Reshaping a minibinder for a DUF736 domain-containing protein

The target, a DUF736 domain-containing protein: MNVLNFDEKFTSANGKFETLDFGIDIELHAIPENWKSGKPPVGDENGPGRPAFDVFGAGRRGAVKIGAAWIKEIKRGDNAGKKFLTMTLDDPSFHMSLNLTAWELKAGTYEIKWERPRRAGANAAA

The starting minibinder, 80 residues long: HLSRREKAREELRFIVEFLAGMNLSPKEARLAPIMLFYVRRAARRSDLQMGVDVMEFYKDSFPGLSEEVIAELRRRFLGQ

Structure prediction before any mutation:
């Protein structure tokens, strides 16, 4: 199951992302310089803000940074106040960058989702 | 006279040796590589305030290590 399991402080998570052809074990860790007084940066519909986490994959010699994750808060509708994650992952071993979201299933557990881009232009990675 | 790569390696070696000289709890041992990642980033940028911020962020996870690491990080970045 493609999920992230966060610690109680919401400062780290472990998870897996598996597809038909490959799977990666990932860890999220808070980026200390982007958190203030123990609180993460949170974006909204107007922009992502600063990333809250670095994303690490399992390398031969330990964790390797492969991307970043942002926290966004929904401002309107039935889900107002709820937070979700967006993630961008890239590594020389990838054919192209991965753009993922993660949505809360239950307290501390987020489901990782991938959606095929509809009309996105070329260079999504950065 | 040290290159940028040699300076970064020397600072990492000091922090690794410092941690290796202490008995880390299992929780501390799991977090140590991540803290080192951010300490190394601060060192590569020659950013003392960033390094102090990293240490403050992790101080509750490394109670005995954070004070000693912060003190040594300040000494190294202040050019003493």

The target site combines strand residues, including H29, A30, D54, F56 and K65, with helical P32 and E33 and loop residues such as K9, I31 and W35. From binder helix 2, I34 and F37 lie against target F56, Y38 hydrogen-bonds to target D54, and R41 and R45 pair with the site's acids. From helix 3, M50, V54 and F57 cover the area around target P32.

Nothing here is measured at the bench: all structures and effects on binding are a model's predictions.

1. The first step makes the binder swaps I34V and L65I, and the predicted effect is positive. Valine, one carbon smaller than isoleucine, keeps the contact with target H29 but gives up target F56. Loop position 65 has no lasting target contact with either side chain. These contacts do not explain the gain, and neither swap can be credited alone. Both enter the working design.

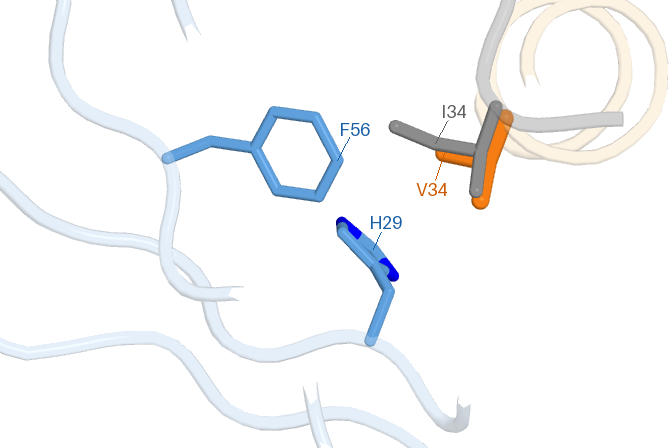
Binder swap I34V beside target H29 and F56, with the old side chain gray, the new one orange and target residues blue. Only one of the repeated predictions is pictured each time, with dashes for its possible hydrogen bonds; the text goes by what most predictions agree on, which may be fewer bonds.

2. With Y38I, M50F and F57I, the design is far less likely to bind, by the model. In the working design, Y38 rests on target I31, P32 and D54, and hydrogen-bonds to D54 and the H29 backbone. Binder M50 meets target E33, while F57 covers target A30, P32 and W35. The variant cannot be placed reliably, perhaps because isoleucine supplies neither a broad ring nor a hydroxyl. The swaps are dropped.

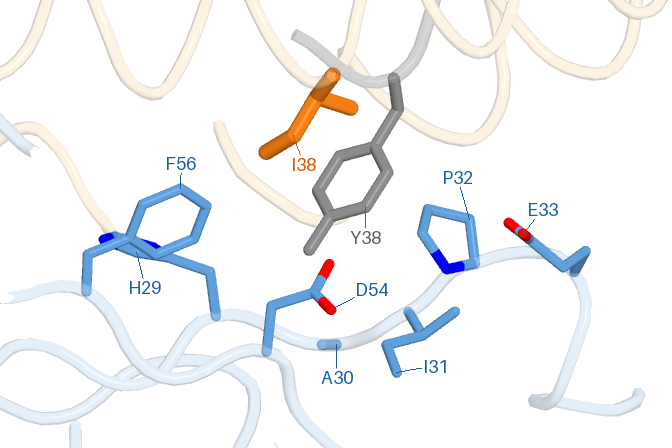
Binder swap Y38I, with target residues including H29, I31, P32 and D54.

3. Next come H1S and G21R, which the model makes more likely to bind. Neither the terminal loop position nor position 21 in helix 1 holds a target contact, before or after. Replacing flexible glycine may steady the helix, but that is an inference, and the swaps are not tested separately. Both carry forward.

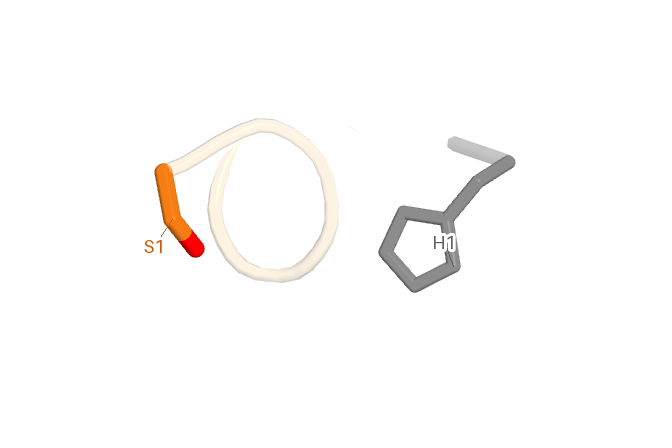
Binder swap H1S, with the old binder laid onto the new pose and no target residue near enough to draw.

4. Swapping in F37L, Y38E and R41K along helix 2 has a strongly negative predicted effect. Beforehand, F37 leans on target F56, and R41 forms salt bridges with target E33 and D54. Afterward, no dependable bound arrangement emerges. Glutamate at 38 would put a negative charge beside target D54, a plausible cause, though all three swaps may contribute. The working design stands.

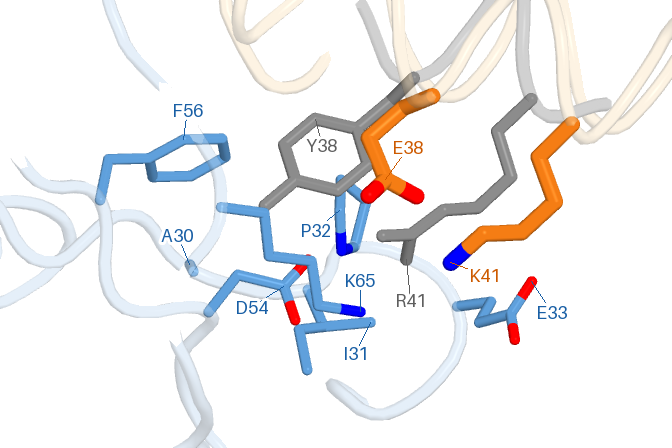
Binder swaps Y38E and R41K near target P32, E33, D54 and K65.

5. V34S and Y38T leave the design much less likely to bind, by the model. Its position on the target becomes uncertain. Both new side chains are small and polar, so they probably cover target H29, I31 and P32 poorly. Threonine has a hydroxyl but lacks tyrosine's reach toward target D54. Neither swap is kept.

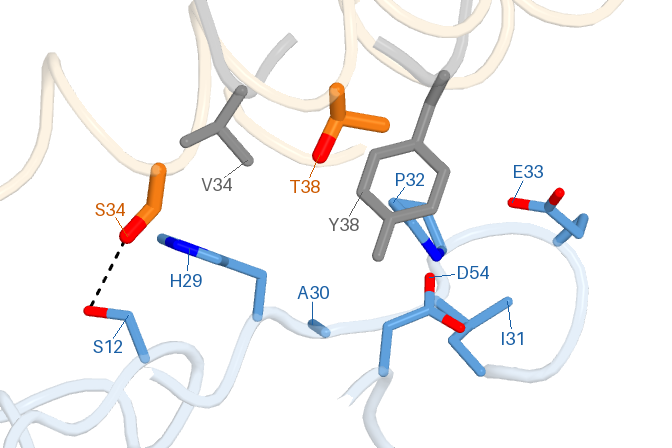
Binder swaps Y38T and V34S near target H29, I31, P32 and D54.

6. For R4E and R9E, the predicted effect is roughly neutral. These helix 1 positions make no persistent target contact as arginine or glutamate, which may be why reversing their charges matters so little. The working design retains its arginines.

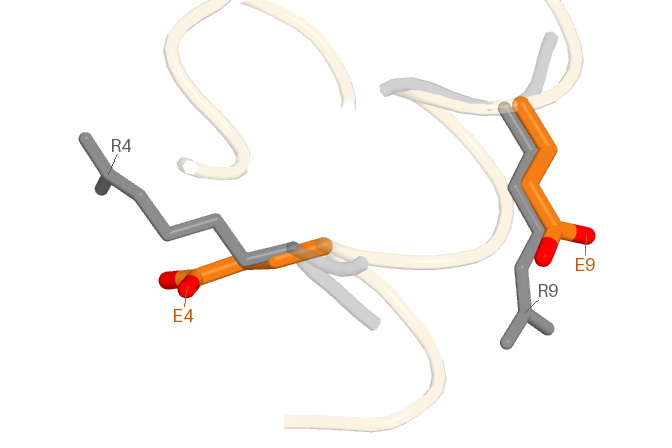
Binder swaps R4E and R9E, with no target residue close enough to show.

7. This step combines R41K, R45W and F57E, and the predicted effect is sharply negative. The model finds no convincing placement. Tryptophan cannot reproduce the salt bridge from R45 to target E33, and glutamate at 57 would bring charge to the nonpolar patch around target P32 and W35. Lysine at 41 keeps the charge but lacks arginine's broad hydrogen-bonding tip. Any of these could matter, and all are discarded.

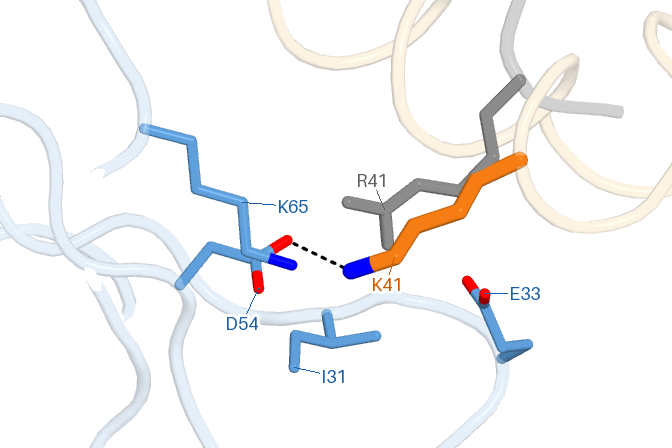
Binder swap R41K with target I31, E33, D54 and K65.

8. Pairing Y38E with F57Y makes binding far less likely, by the model. No trustworthy complex results. As in step 4, an acid replaces the ring that hydrogen-bonds to target D54, suggesting repulsion as well as lost packing. F57Y adds only a hydroxyl, but whether it is tolerated alone remains unknown. The pair is set aside.

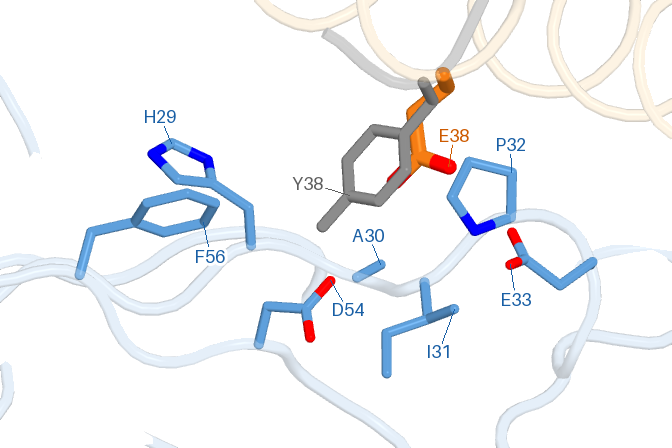
Binder swap Y38E, with the variant laid onto the earlier design's pose near target H29, I31, P32 and D54.

9. R41Y and D60M give a large negative predicted effect. In the working design, R41 pairs with target E33 and D54, while D60 on helix 3 only grazes target K9. The variant has no well-defined placement. Losing the arginine's salt bridges is a reasonable explanation, although the two swaps cannot be separated. Neither carries forward.

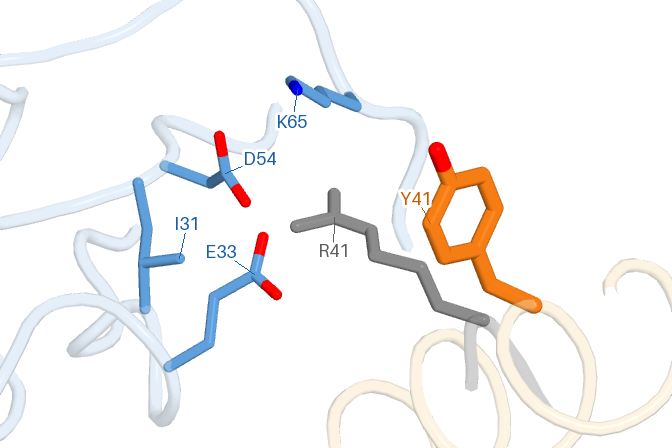
Binder swap R41Y beside target I31, E33, D54 and K65.

10. After F37N and S61P, the model rates binding much less likely. It cannot settle on a bound geometry. Asparagine removes the ring that lies against target F56. Binder S61 merely brushes target K9, but proline lacks a backbone amide hydrogen and could distort helix 3. The working design is unchanged.

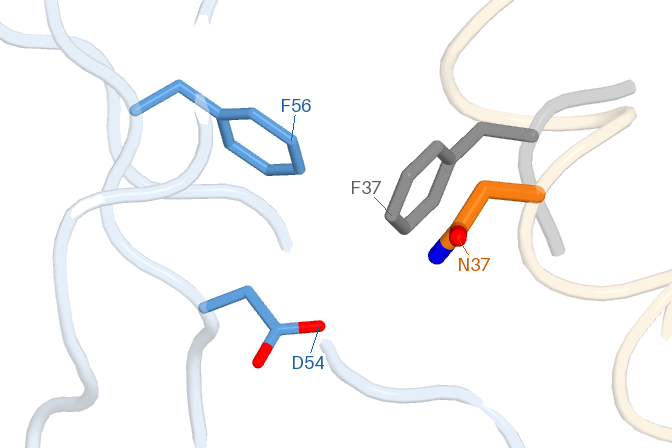
Binder swap F37N with target D54 and F56.

11. Helix 3 receives M50S, D60N and S61T, with a strongly negative predicted effect. Binder S50 still touches target E33, N60 loses the faint contact with target K9, and T61 gains a backbone hydrogen bond to that lysine. Elsewhere, binder Y58 settles against target P32, but Y38 loses its hydrogen bond to the target H29 backbone. That loss may signal a poorer fit, though the contacts do not fully explain so large a drop. The swaps are rejected.

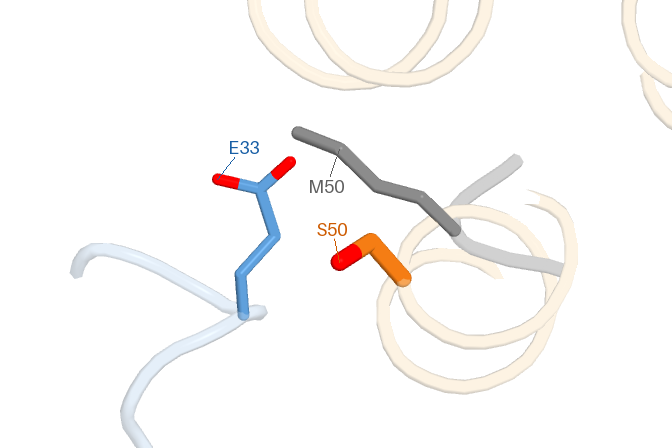
Binder swap M50S beside target E33.

12. With E6R, E11L and V54A, the design is more likely to bind, by the model. Positions 6 and 11 in helix 1 remain without steady target contacts. Alanine at 54 still touches target P32, and binder Y58 now rests on that proline and hydrogen-bonds to the target A30 backbone. Binder M50 lets go of target E33. The smaller residue at 54 may let helix 3 sit closer, although the helix 1 swaps could also contribute. All three join the working design.

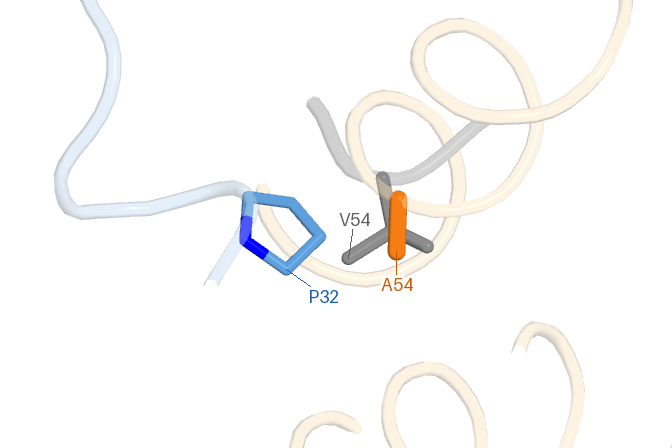
Binder swap V54A next to target P32.

13. The predicted effect of F37E, Y38E and F57N is heavily negative. These swaps remove the rings covering target F56, I31, P32 and W35, along with T11, which F57 also reaches in the current working design. No reliable pose remains. Lost nonpolar packing and new acids near target D54 are likely reasons, and the swaps go no further.

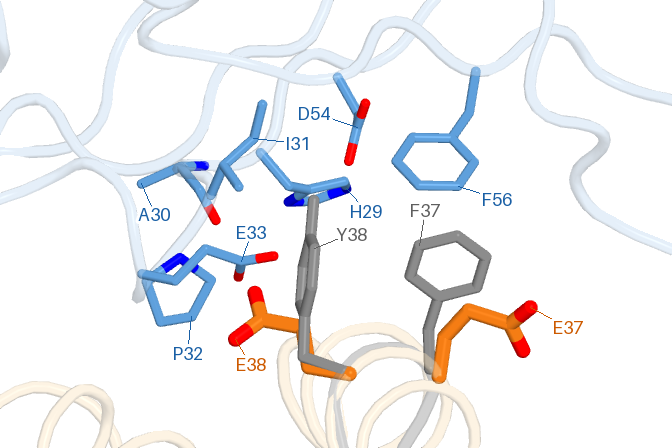
Binder swaps Y38E and F37E, with the variant laid onto the earlier design's pose near target H29, P32, D54 and F56.

14. R41M, R45N and D60A make the design less likely to bind, by the model. In the working design, these positions form salt bridges with target D54, E33 and K9, respectively. M41 and N45 hold no regular contact, while A60 touches K9 without charge pairing. Binder Y38 also loses its bond to the target H29 backbone. The complex is still modelled, but the charge pairs appear to help as a group. The original residues stay.

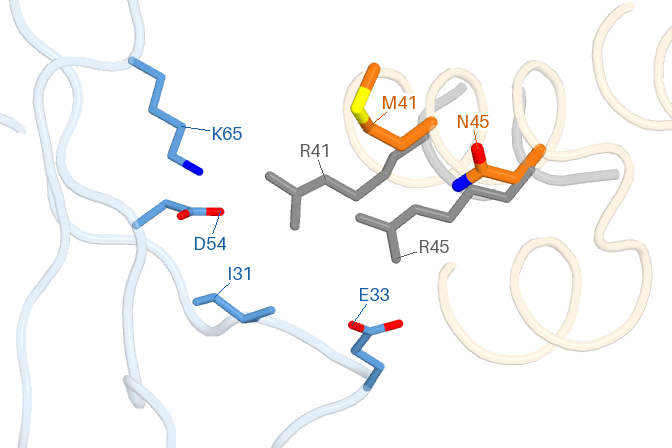
Binder swaps R41M and R45N with target I31, E33, D54 and K65.

15. Introducing L31I, R41Y and F57Q has a large negative predicted effect. L31 on helix 2 only skims target S12 and H29, whereas R41 pairs with target D54 and F57 covers the patch around target W35. The variant's placement is unresolved, plausibly because a salt bridge and a nonpolar ring disappear together. None of the swaps is adopted.

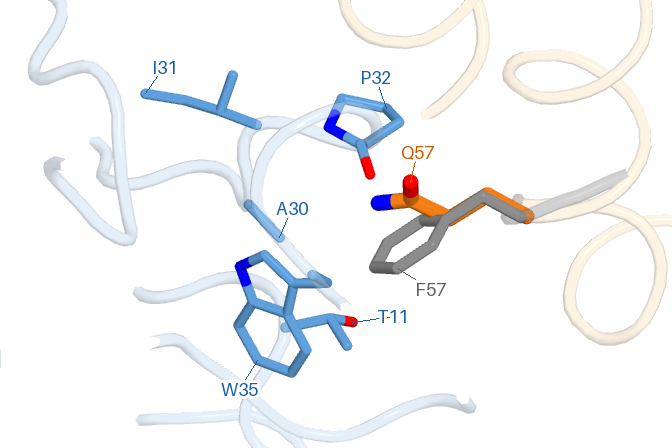
Binder swap F57Q, with the variant laid onto the earlier design's pose near target T11, A30, P32 and W35.

16. With F37A and R41I, binding is far less likely, by the model. Neither new residue keeps a target contact, so the packing against target F56 and the salt bridge to target D54 both vanish. Binder Y38 again loses its bond to the target H29 backbone. The drop exceeds that of step 14, which also removes R41. This hints that the F37 ring matters, though the other swaps differ too. The working design stays as it is.

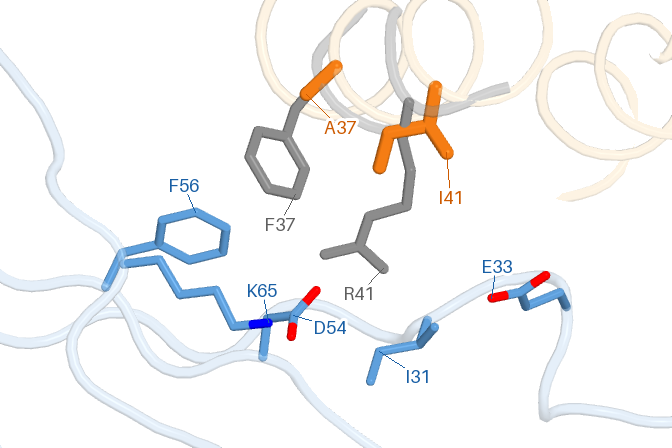
Binder swaps R41I and F37A near target E33, D54, F56 and K65.

The best design overall comes from step 12 and carries H1S, E6R, E11L, G21R, I34V, V54A and L65I. By the model, it is far more likely to bind than the starting design, and its interface is predicted with confidence.

Its sequence: SLSRRRKARELLRFIVEFLARMNLSPKEARLAPVMLFYVRRAARRSDLQMGVDAMEFYKDSFPGISEEVIAELRRRFLGQ

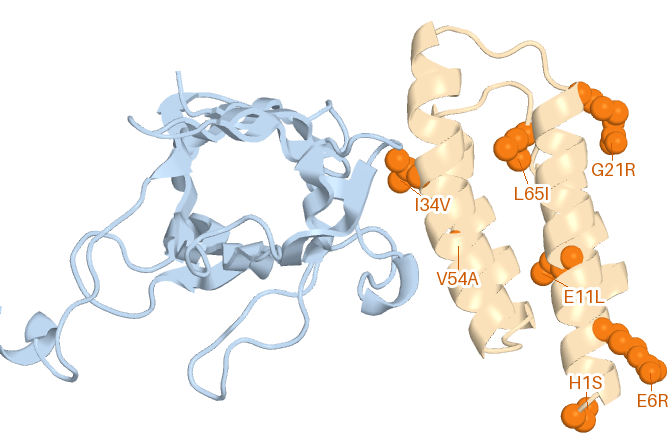
The whole final complex, with the target pale blue, the binder pale orange and side chains that differ from the start as orange spheres.

For this target, the predictions favor an aromatic face on binder helices 2 and 3. F37 lies against target F56, and F57 covers target T11, A30, P32 and W35. Tyrosine suits position 38, where it packs against target I31 and P32 and hydrogen-bonds to D54 and the H29 backbone. Compact nonpolar residues fit alongside: valine at 34 and alanine at 54, with nearby Y58 reaching target P32 and the A30 backbone.

Around that face, the predictions favor complementary charges: arginines at 41 and 45 for target D54 and E33, and aspartate at 60 for target K9. They disfavor designs that trade the rings at 37, 38 and 57 for smaller or polar side chains, put acids near target D54, or remove the salt bridges. Because every step changes several residues, each preference is an inference from combined swaps.